# Editing a minibinder against a prolyl 4-hydroxylase-type domain

The target is a prolyl 4-hydroxylase alpha subunit Fe(2+) 2OG dioxygenase domain-containing protein from a marine metagenome.

Target sequence: MTVKILDNCCSPDSLDFLKLVATAADNWNLQYPIGIDETTGEEIPFEDKFLKLDIINNGIRNPYLAGLAMGLLIQIHEAGGQDLFIPEIWYCSISIKDKHRPDNIHIDHEASGPNSLANASDNFIKVMGVINSDWEEEWGGSFFHDGTSYYAKPTSFYIFDQLKPHAADEIFTDKKRLAIDFTVFRNQQSLEKVRSGWE

Starting binder: TKEEIEELMAKARELKEEYMELFKEYKESGGDEEIYEEMKKVYKKFKDVMEKFFKVLRKMGDDTEEEKEDFYEFFKELWSPFN

Predicted complex (target, then binder):
């Protein structure tokens, strides 16, 4: 499928709130790891790092953000997602990207199970949006998917197939781009199959 | 139990309101660091309540189908801080 953009799913103030709550979280991870001194175990921080905050990833990782993320997803679903997915989350994270770490074109899947290369498009779809309420298109960070770049302003959300080549486009500003990324169930049948023990 | 999860939802709403008052003050102050530190304290309490909520929800398992709409309304309520 091509990318679908659902416009005006929430208010800018709701995004500002989400961003502030996310900033206070205590479980941010560096996607490219914090250097660890093997002798002392001490973390060696990197100033211009890509940070990722797991909210739901094989269980609840941040309970407060999980509640907010579920509420946001329900609101996106009501705004135009009813025919695209059910508001049930397989995976959810927030990421920080900036101009110092360009994204590579990729696809998303796990080694096995319902989110594997063979199964992911039947079971899941991606929902993603920028949560900086002031983000501007000319700052970059648009969304490349299957040969086309798209721009969804903050409060709008991309709906896309995770098994098509995709990436965040280059960022030209010193501002950090925060984005929430969901993997959600396409339908009740897929949810029930996964919950009953995937075969 | 149902009573236990309703108590946790009520507490979560109470903490959300406290957090929202601090958030409003934080925005009006232009990002006062002391207000931010108070918000982090409330956030930690809220996180603990939501952790218990999800633990109880997991124990209820398939028994949650009747309450599904109540949980969706609760999640929407948590999300929509400016209602």
């Amino acid at each position: 499928m091509t990318v679908k953009i659902l416009d005006n799913c929430c208010s800018p103030d709701s995004l500002d709130f989400l961003k502030l709550v996310a900033t206070a979280a205590d479980n941010w991870n560096l996607q490219y790891p914090i250097g660890i001194d093997e002798t002392t175990g001490e973390e060696i921080p990197f100033e211009d790092k890509f940070l990722k905050l797991d909210i739901i990833n094989n269980g609840i990782r941040n309970p407060y953000l999980a509640g907010l993320a579920m509420g946001l997803l329900i609101q996106i679903h009501e705004a135009g997602g009813q025919d695209l997915f059910i508001p049930e989350i397989w995976y959810c994270s927030i990421s920080i990207k900036d101009k110092h770490r360009p994204d590579n074109i990729h696809i998303d899947h796990e080694a096995s199970g319902p989110n594997s290369l063979a199964n992911a498009s039947d079971n899941f779809i991606k929902v993603m949006g920028v949560i900086n309420s002031d983000w501007e298109e000319e700052w970059g960070g648009s969304f490349f998917h299957d040969g086309t770049s798209y721009y969804a302003k903050p409060t709008s959300f991309y709906i896309f197939d995770q098994l098509k080549p995709h990436a965040a486009d280059e960022i030209f500003t010193d501002k950090k781009r925060l984005a929430i990324d969901f993997t959600v169930f396409r339908n009740q049948q897929s949810l029930e199959k996964v919950r009953s023990g995937w075969e | 139990t149902k009573e236990e999860i309703e108590e946790l939802m009520a507490k979560a709403r109470e903490l959300k309101e406290e957090y929202m008052e601090l958030f409003k003050e934080y925005k009006e102050s232009g990002g006062d660091e002391e207000i931010y530190e108070e918000m982090k304290k409330v956030y930690k309490k809220f996180k603990d309540v939501m952790e218990k909520f999800f633990k109880v929800l997991r124990k209820m398992g398939d028994d949650t189908e009747e309450e599904k709409e109540d949980f969706y309304e609760f999640f929407k309520e948590l999300w929509s801080p400016f209602n």

Every structure and every change in binding described here is a computational prediction rather than a measurement.

## 1. F54R

Binder F54, on helix 2, lies against target I60, P63, A66 and M70. With arginine here, the mutant is a much poorer predicted binder than the starting design, which remains the baseline. No reliable binding mode emerges. The patch is nonpolar, so it probably offers nothing to compensate for burying a charge.

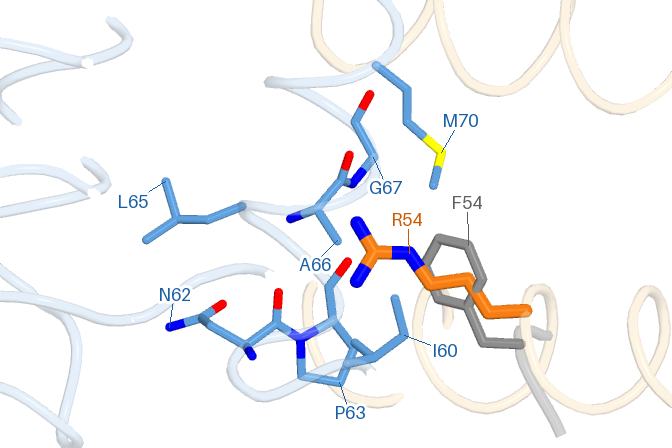
F54R near target I60, P63, A66 and M70, with the mutant laid onto the earlier pose (old side chain gray, new orange, target residues blue). The close-ups each come from a single predicted structure, whose polar contacts are dashed; the description keeps to bonds found in a majority of the models.

## 2. F46Y

Binder F46, also on helix 2, rests against target Y64. The predicted effect of tyrosine is neutral, and the baseline stands. The new ring still meets Y64, and its hydroxyl finds no evident partner on the target.

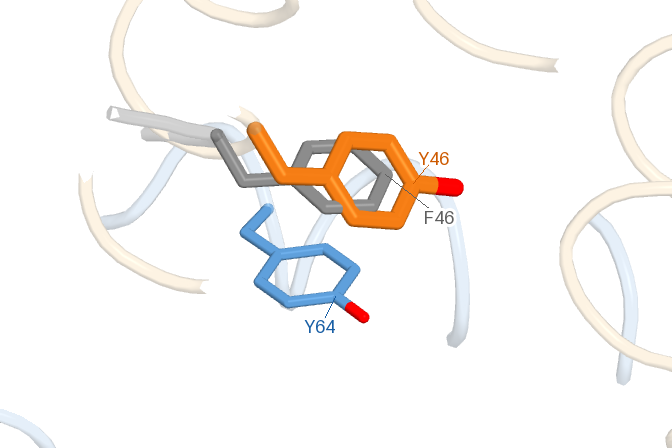
F46Y beside target Y64.

## 3. Y72I

On binder helix 3, Y72 contacts target I74 and P87 and hydrogen-bonds to target E88. The isoleucine mutant is a poorer predicted binder and is dropped. Isoleucine lacks tyrosine's reach and hydroxyl, which may matter in this background, but the modelled complex is too uncertain to establish a cause.

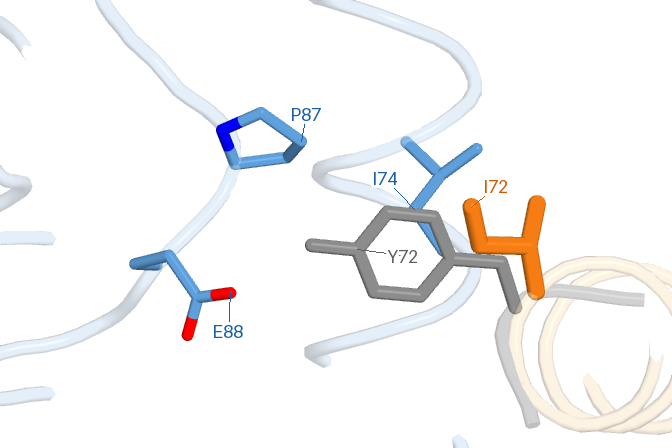
Y72I with target I74, P87 and E88.

## 4. Y36L

Binder Y36, on helix 2, leans on target L20. Leucine leaves predicted binding about where it was, so the baseline keeps tyrosine. The shorter side chain only grazes L20, suggesting that close packing from this position contributes little.

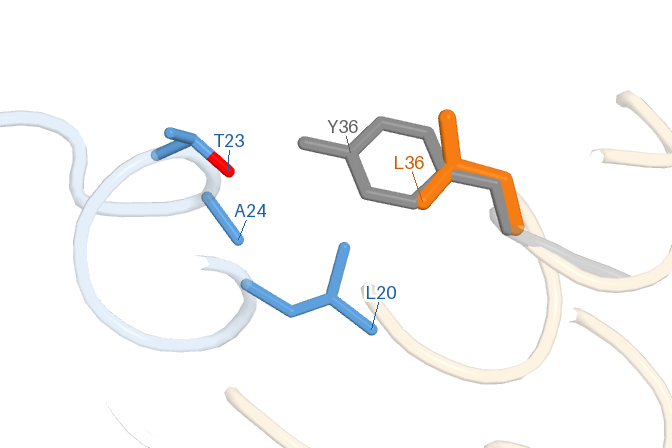
Y36L near target L20, T23 and A24.

## 5. F46M

This edit replaces the binder phenylalanine facing target Y64 with methionine. The predicted effect is strongly positive, and the mutant becomes the baseline.

M46 still contacts Y64, and the differences lie elsewhere. Binder F54 trades target M70 for G67, binder L78 reaches target L68, and binder P81 reaches target D13. The salt bridge from binder K68 to target E88 disappears. Since phenylalanine and tyrosine behave alike here, a flexible side chain may let the helices settle in a way that neither rigid ring allows.

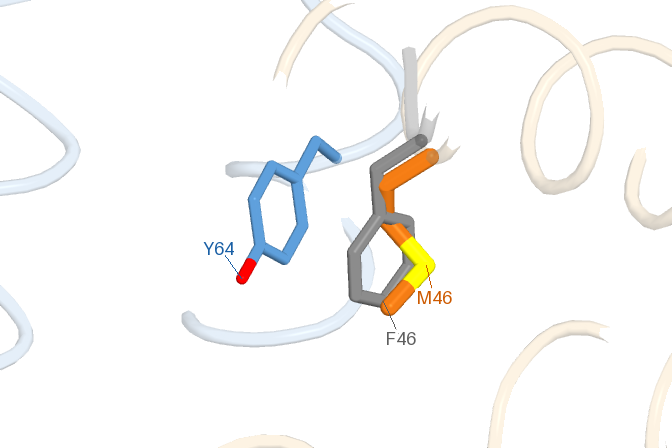
F46M beside target Y64.

## 6. M50L/E51A/K76R

On binder helix 2, M50 contacts target P63 and Y64, and E51 contacts P63. On helix 3, K76 lies along target I74 and E78, forming a salt bridge with the latter. Together these edits make a poorer predicted binder, and none is kept.

The new residues retain most of those contacts, including the salt bridge, but the recently gained contacts of binder L78 and P81 are lost. The fit may have shifted, though no single edit can be blamed.

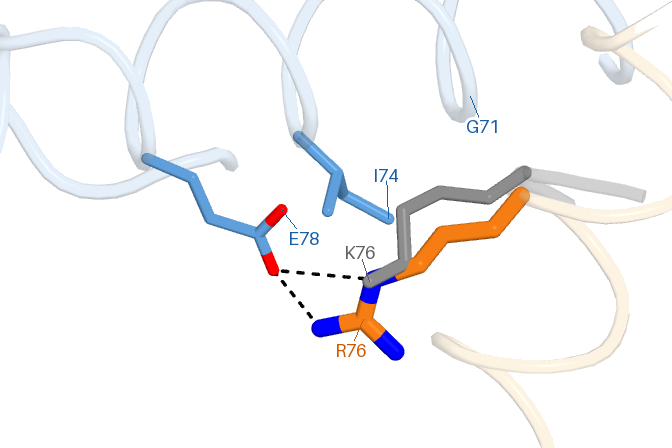
K76R with target G71, I74 and E78.

## 7. W79F

Binder W79, on helix 3, sits among target C10, S14, L18, L68, G71, L72 and Q75, and hydrogen-bonds to Q75. The phenylalanine mutant is a better predicted binder and takes over as the baseline.

F79 gives up L68 and the hydrogen bond but keeps the rest of the pocket. Binder K76 now reaches target Q75, while binder L78 loses target L68. The smaller ring probably fits this largely nonpolar recess more comfortably, and the indole's hydrogen bond appears dispensable.

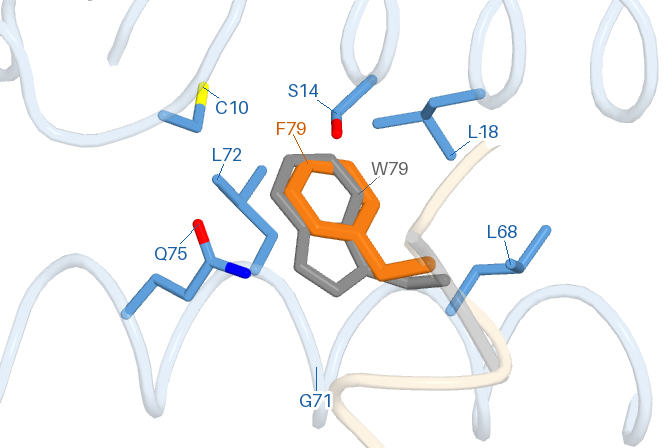
W79F among target C10, S14, L18, L68, G71, L72 and Q75.

## 8. Y19L/Y43F/Y72T

Binder Y19, on helix 1, touches target F17. Binder Y43, on helix 2, contacts target V21, A24 and Y64, with hydrogen bonds to N62 and the V21 backbone. Binder Y72 now touches only target I74 and P87. The predicted effect of replacing all three is positive, and the edits enter the baseline.

L19 reaches both F17 and Y64 of the target. F43 loses its hydrogen bonds but adds target F17 and L20 to its neighbours, while T72 keeps only I74. Binder F23 also gains target D16 and F17, and binder K76 loses Q75. Removing hydroxyls may allow closer nonpolar packing around target F17, but the credit belongs to the set. Despite the Y72I result, position 72 can do without a ring in this background.

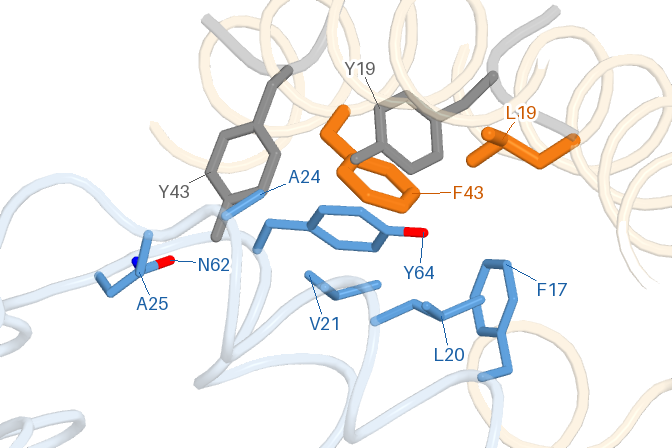
Y43F and Y19L near target F17, L20, V21, A24, N62 and Y64.

## 9. F23L

Binder F23, on helix 1, covers target D16, F17 and L20. Predicted binding hardly moves with leucine, and the baseline is unchanged. L23 just brushes F17 and L20, and binder L19, M39 and F43 each lose some target contact. New contacts from binder K16 to target F17 and binder K47 to target N62 may compensate.

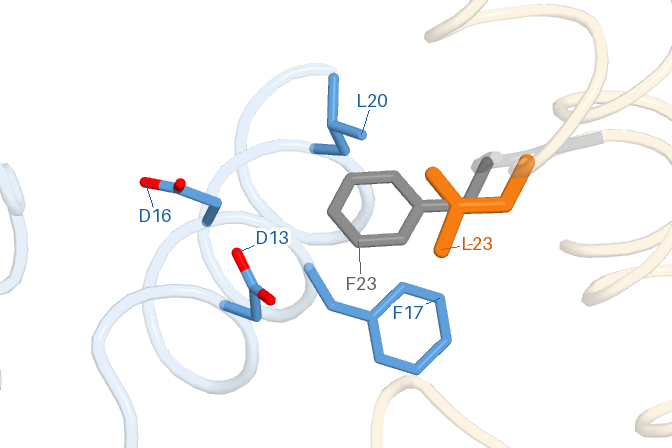
F23L with target D13, D16, F17 and L20.

## 10. L19V

Binder L19 bridges target F17 and Y64. The valine mutant is neither a better nor a poorer predicted binder, so leucine stays. V19 keeps F17 but no longer reaches Y64, and binder L78 loses Y64 as well. These particular contacts with Y64 seem to be optional.

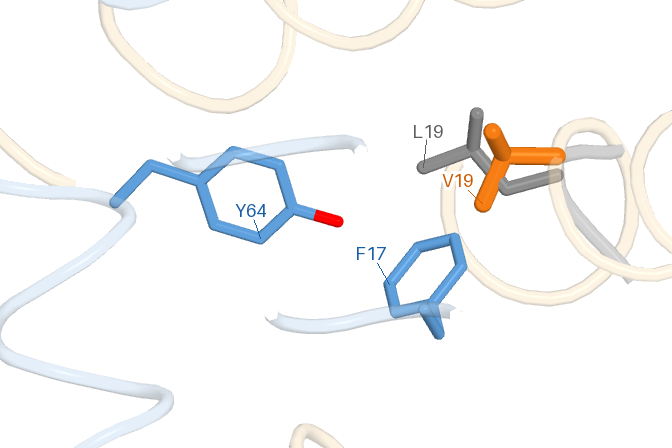
L19V with target F17 and Y64.

## 11. N83G

N83, the binder's last residue, has no consistent contact with the target. The predicted effect of glycine is neutral, and the edit is left behind. G83 makes no lasting contact either, as might be expected of a loose chain end.

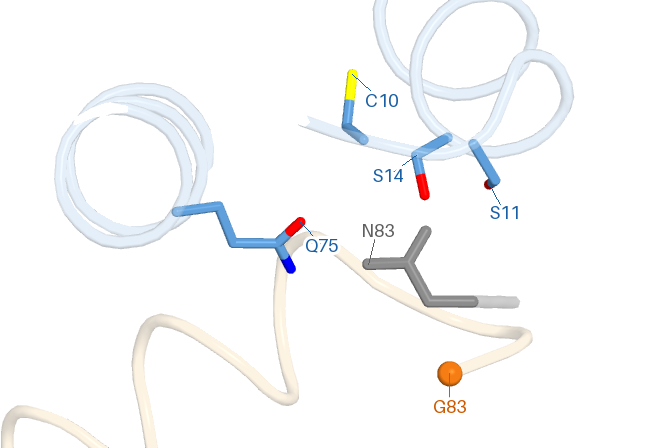
N83G near target C10, S11, S14 and Q75.

## 12. K16Y/Y36V/M50V

Binder K16, on helix 1, has no regular partner on the target. Binder Y36 contacts target L20 and now hydrogen-bonds to its backbone, while binder M50 lies over target P63 and Y64. This mutant is a far poorer predicted binder and is discarded.

Its placement is too uncertain for contacts to be read. Two β-branched valines could weaken helix 2, and V50 may be too short to cover its patch. Both mutants that replace M50 fare badly, but each carries other edits, so that is only a hint.

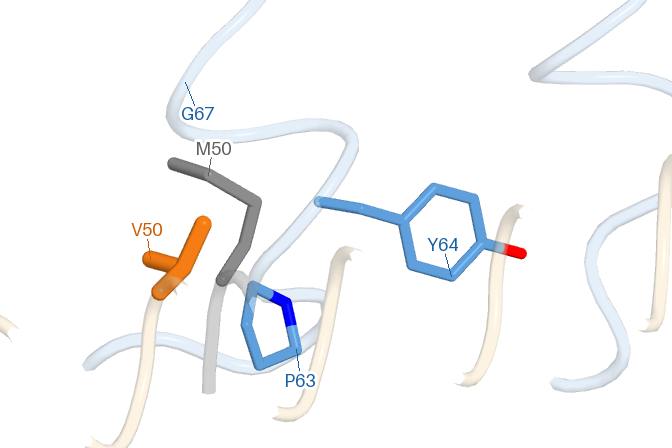
M50V with target P63, Y64 and G67.

## 13. K27Y

Binder K27, on helix 1, forms a salt bridge with target D13. With tyrosine the predicted effect is strongly negative, and the baseline retains lysine.

The binder is modelled in a different pose, with Y27 against target I56, G59 and I60 and hydrogen-bonded to the G59 backbone. The salt bridge may help fix the original orientation, or the exposed ring may favor a competing patch. Either way, new contacts at one residue need not mean a better interface.

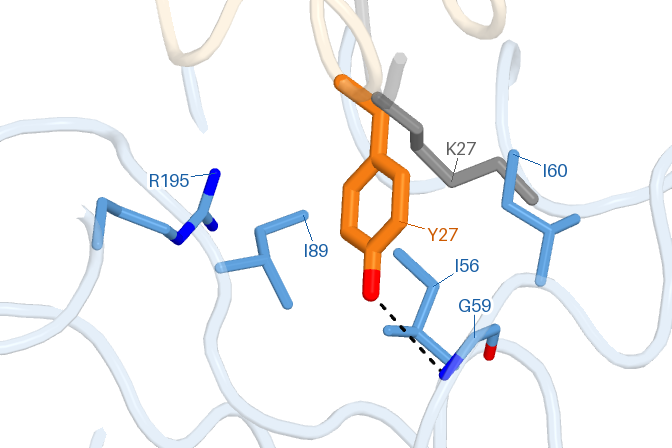
K27Y near target I56, G59 and I60, with the old binder laid onto the new pose.

## 14. K47Q

Binder K47, on helix 2, pairs with target D26 and runs along target P63 and Y64. Glutamine makes no appreciable difference to predicted binding and is not adopted. Q47 keeps P63 and exchanges the salt bridge for hydrogen bonds to target N62 and the Y64 backbone, apparently an even trade.

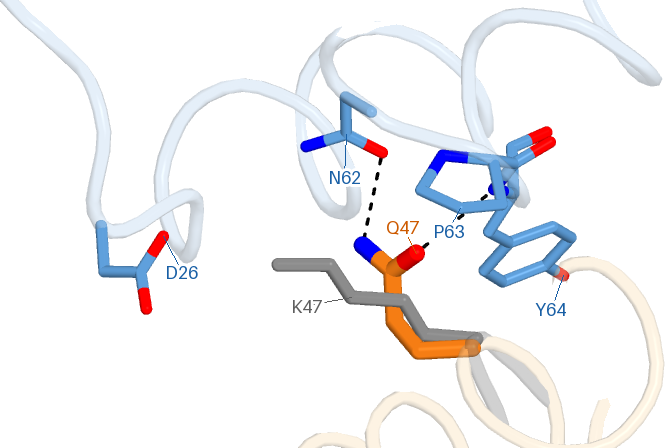
K47Q with target D26, N62, P63 and Y64.

## 15. F82L

Binder F82, in the C-terminal tail, only skims target D13. The predicted effect of leucine is negligible, and the baseline holds. L82 makes the same glancing contact, so the ring probably adds little here.

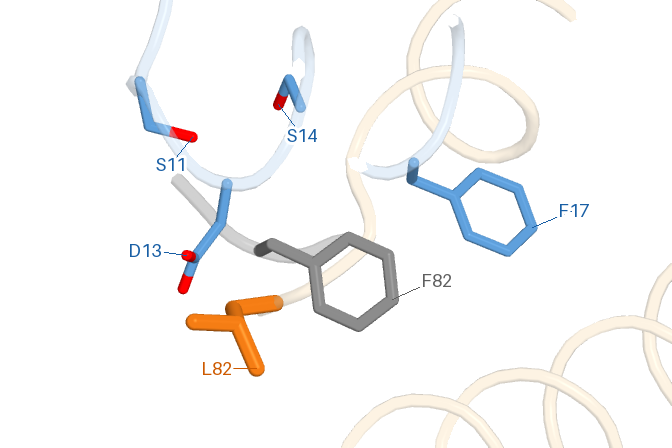
F82L near target S11, D13, S14 and F17.

## 16. K47R

Arginine now replaces the binder lysine that meets target D26, P63 and Y64. The mutant is about as good a predicted binder as the baseline, which stays in place. R47 preserves the salt bridge and the P63 contact, loses Y64, and hydrogen-bonds to the backbone of target R61. This site seems to accept several long polar side chains, charged or not.

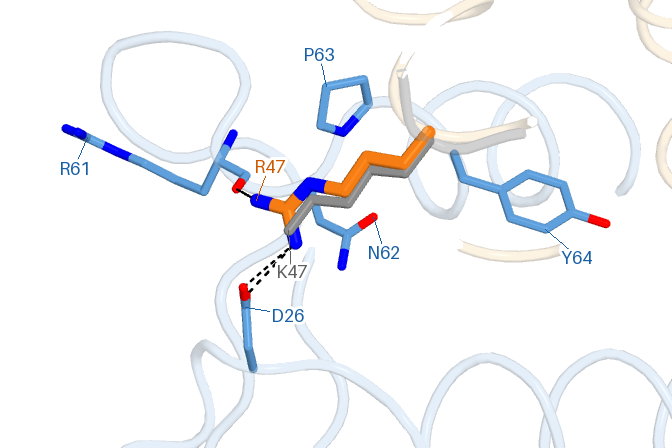
K47R with target D26, R61, N62, P63 and Y64.

## What the target wants

The best design is mutant 8, carrying Y19L/Y43F/F46M/Y72T/W79F. It has a confidently modelled interface and is a much better predicted binder than the start.

Final binder: TKEEIEELMAKARELKEELMELFKEYKESGGDEEIYEEMKKVFKKMKDVMEKFFKVLRKMGDDTEEEKEDFTEFFKELFSPFN

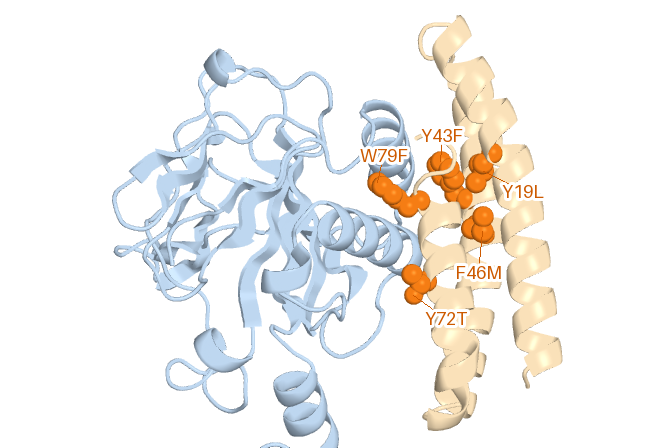
The final complex, with the target pale blue, the binder pale orange and side chains that differ from the start as orange spheres.

The predictions favor well-fitted nonpolar side chains across two target helices, one bearing F17, L20 and V21 and the other running from P63 to E78. The clearest preferences are for flexible methionine at binder position 46, against target Y64, and phenylalanine over tryptophan at 79, in the pocket by target L18 and L72. Binder F54 is best kept nonpolar over target P63 and A66. Binder F43, M50 and F75 fill out this surface, though none was tested alone.

At the rim, the predictions favor keeping binder K27 opposite target D13, while position 47 accepts lysine, arginine or glutamine. Binder positions 19, 23, 36 and 82 tolerate smaller hydrophobic residues, and 83 tolerates glycine.

The edits to avoid are arginine at 54, tyrosine at 27 and, on narrower evidence, isoleucine at 72. Replacing M50 calls for caution. Both improvements that remove hydrogen bonds also retain or extend most of the nonpolar packing, suggesting that shape matters more in this core than added polar contacts.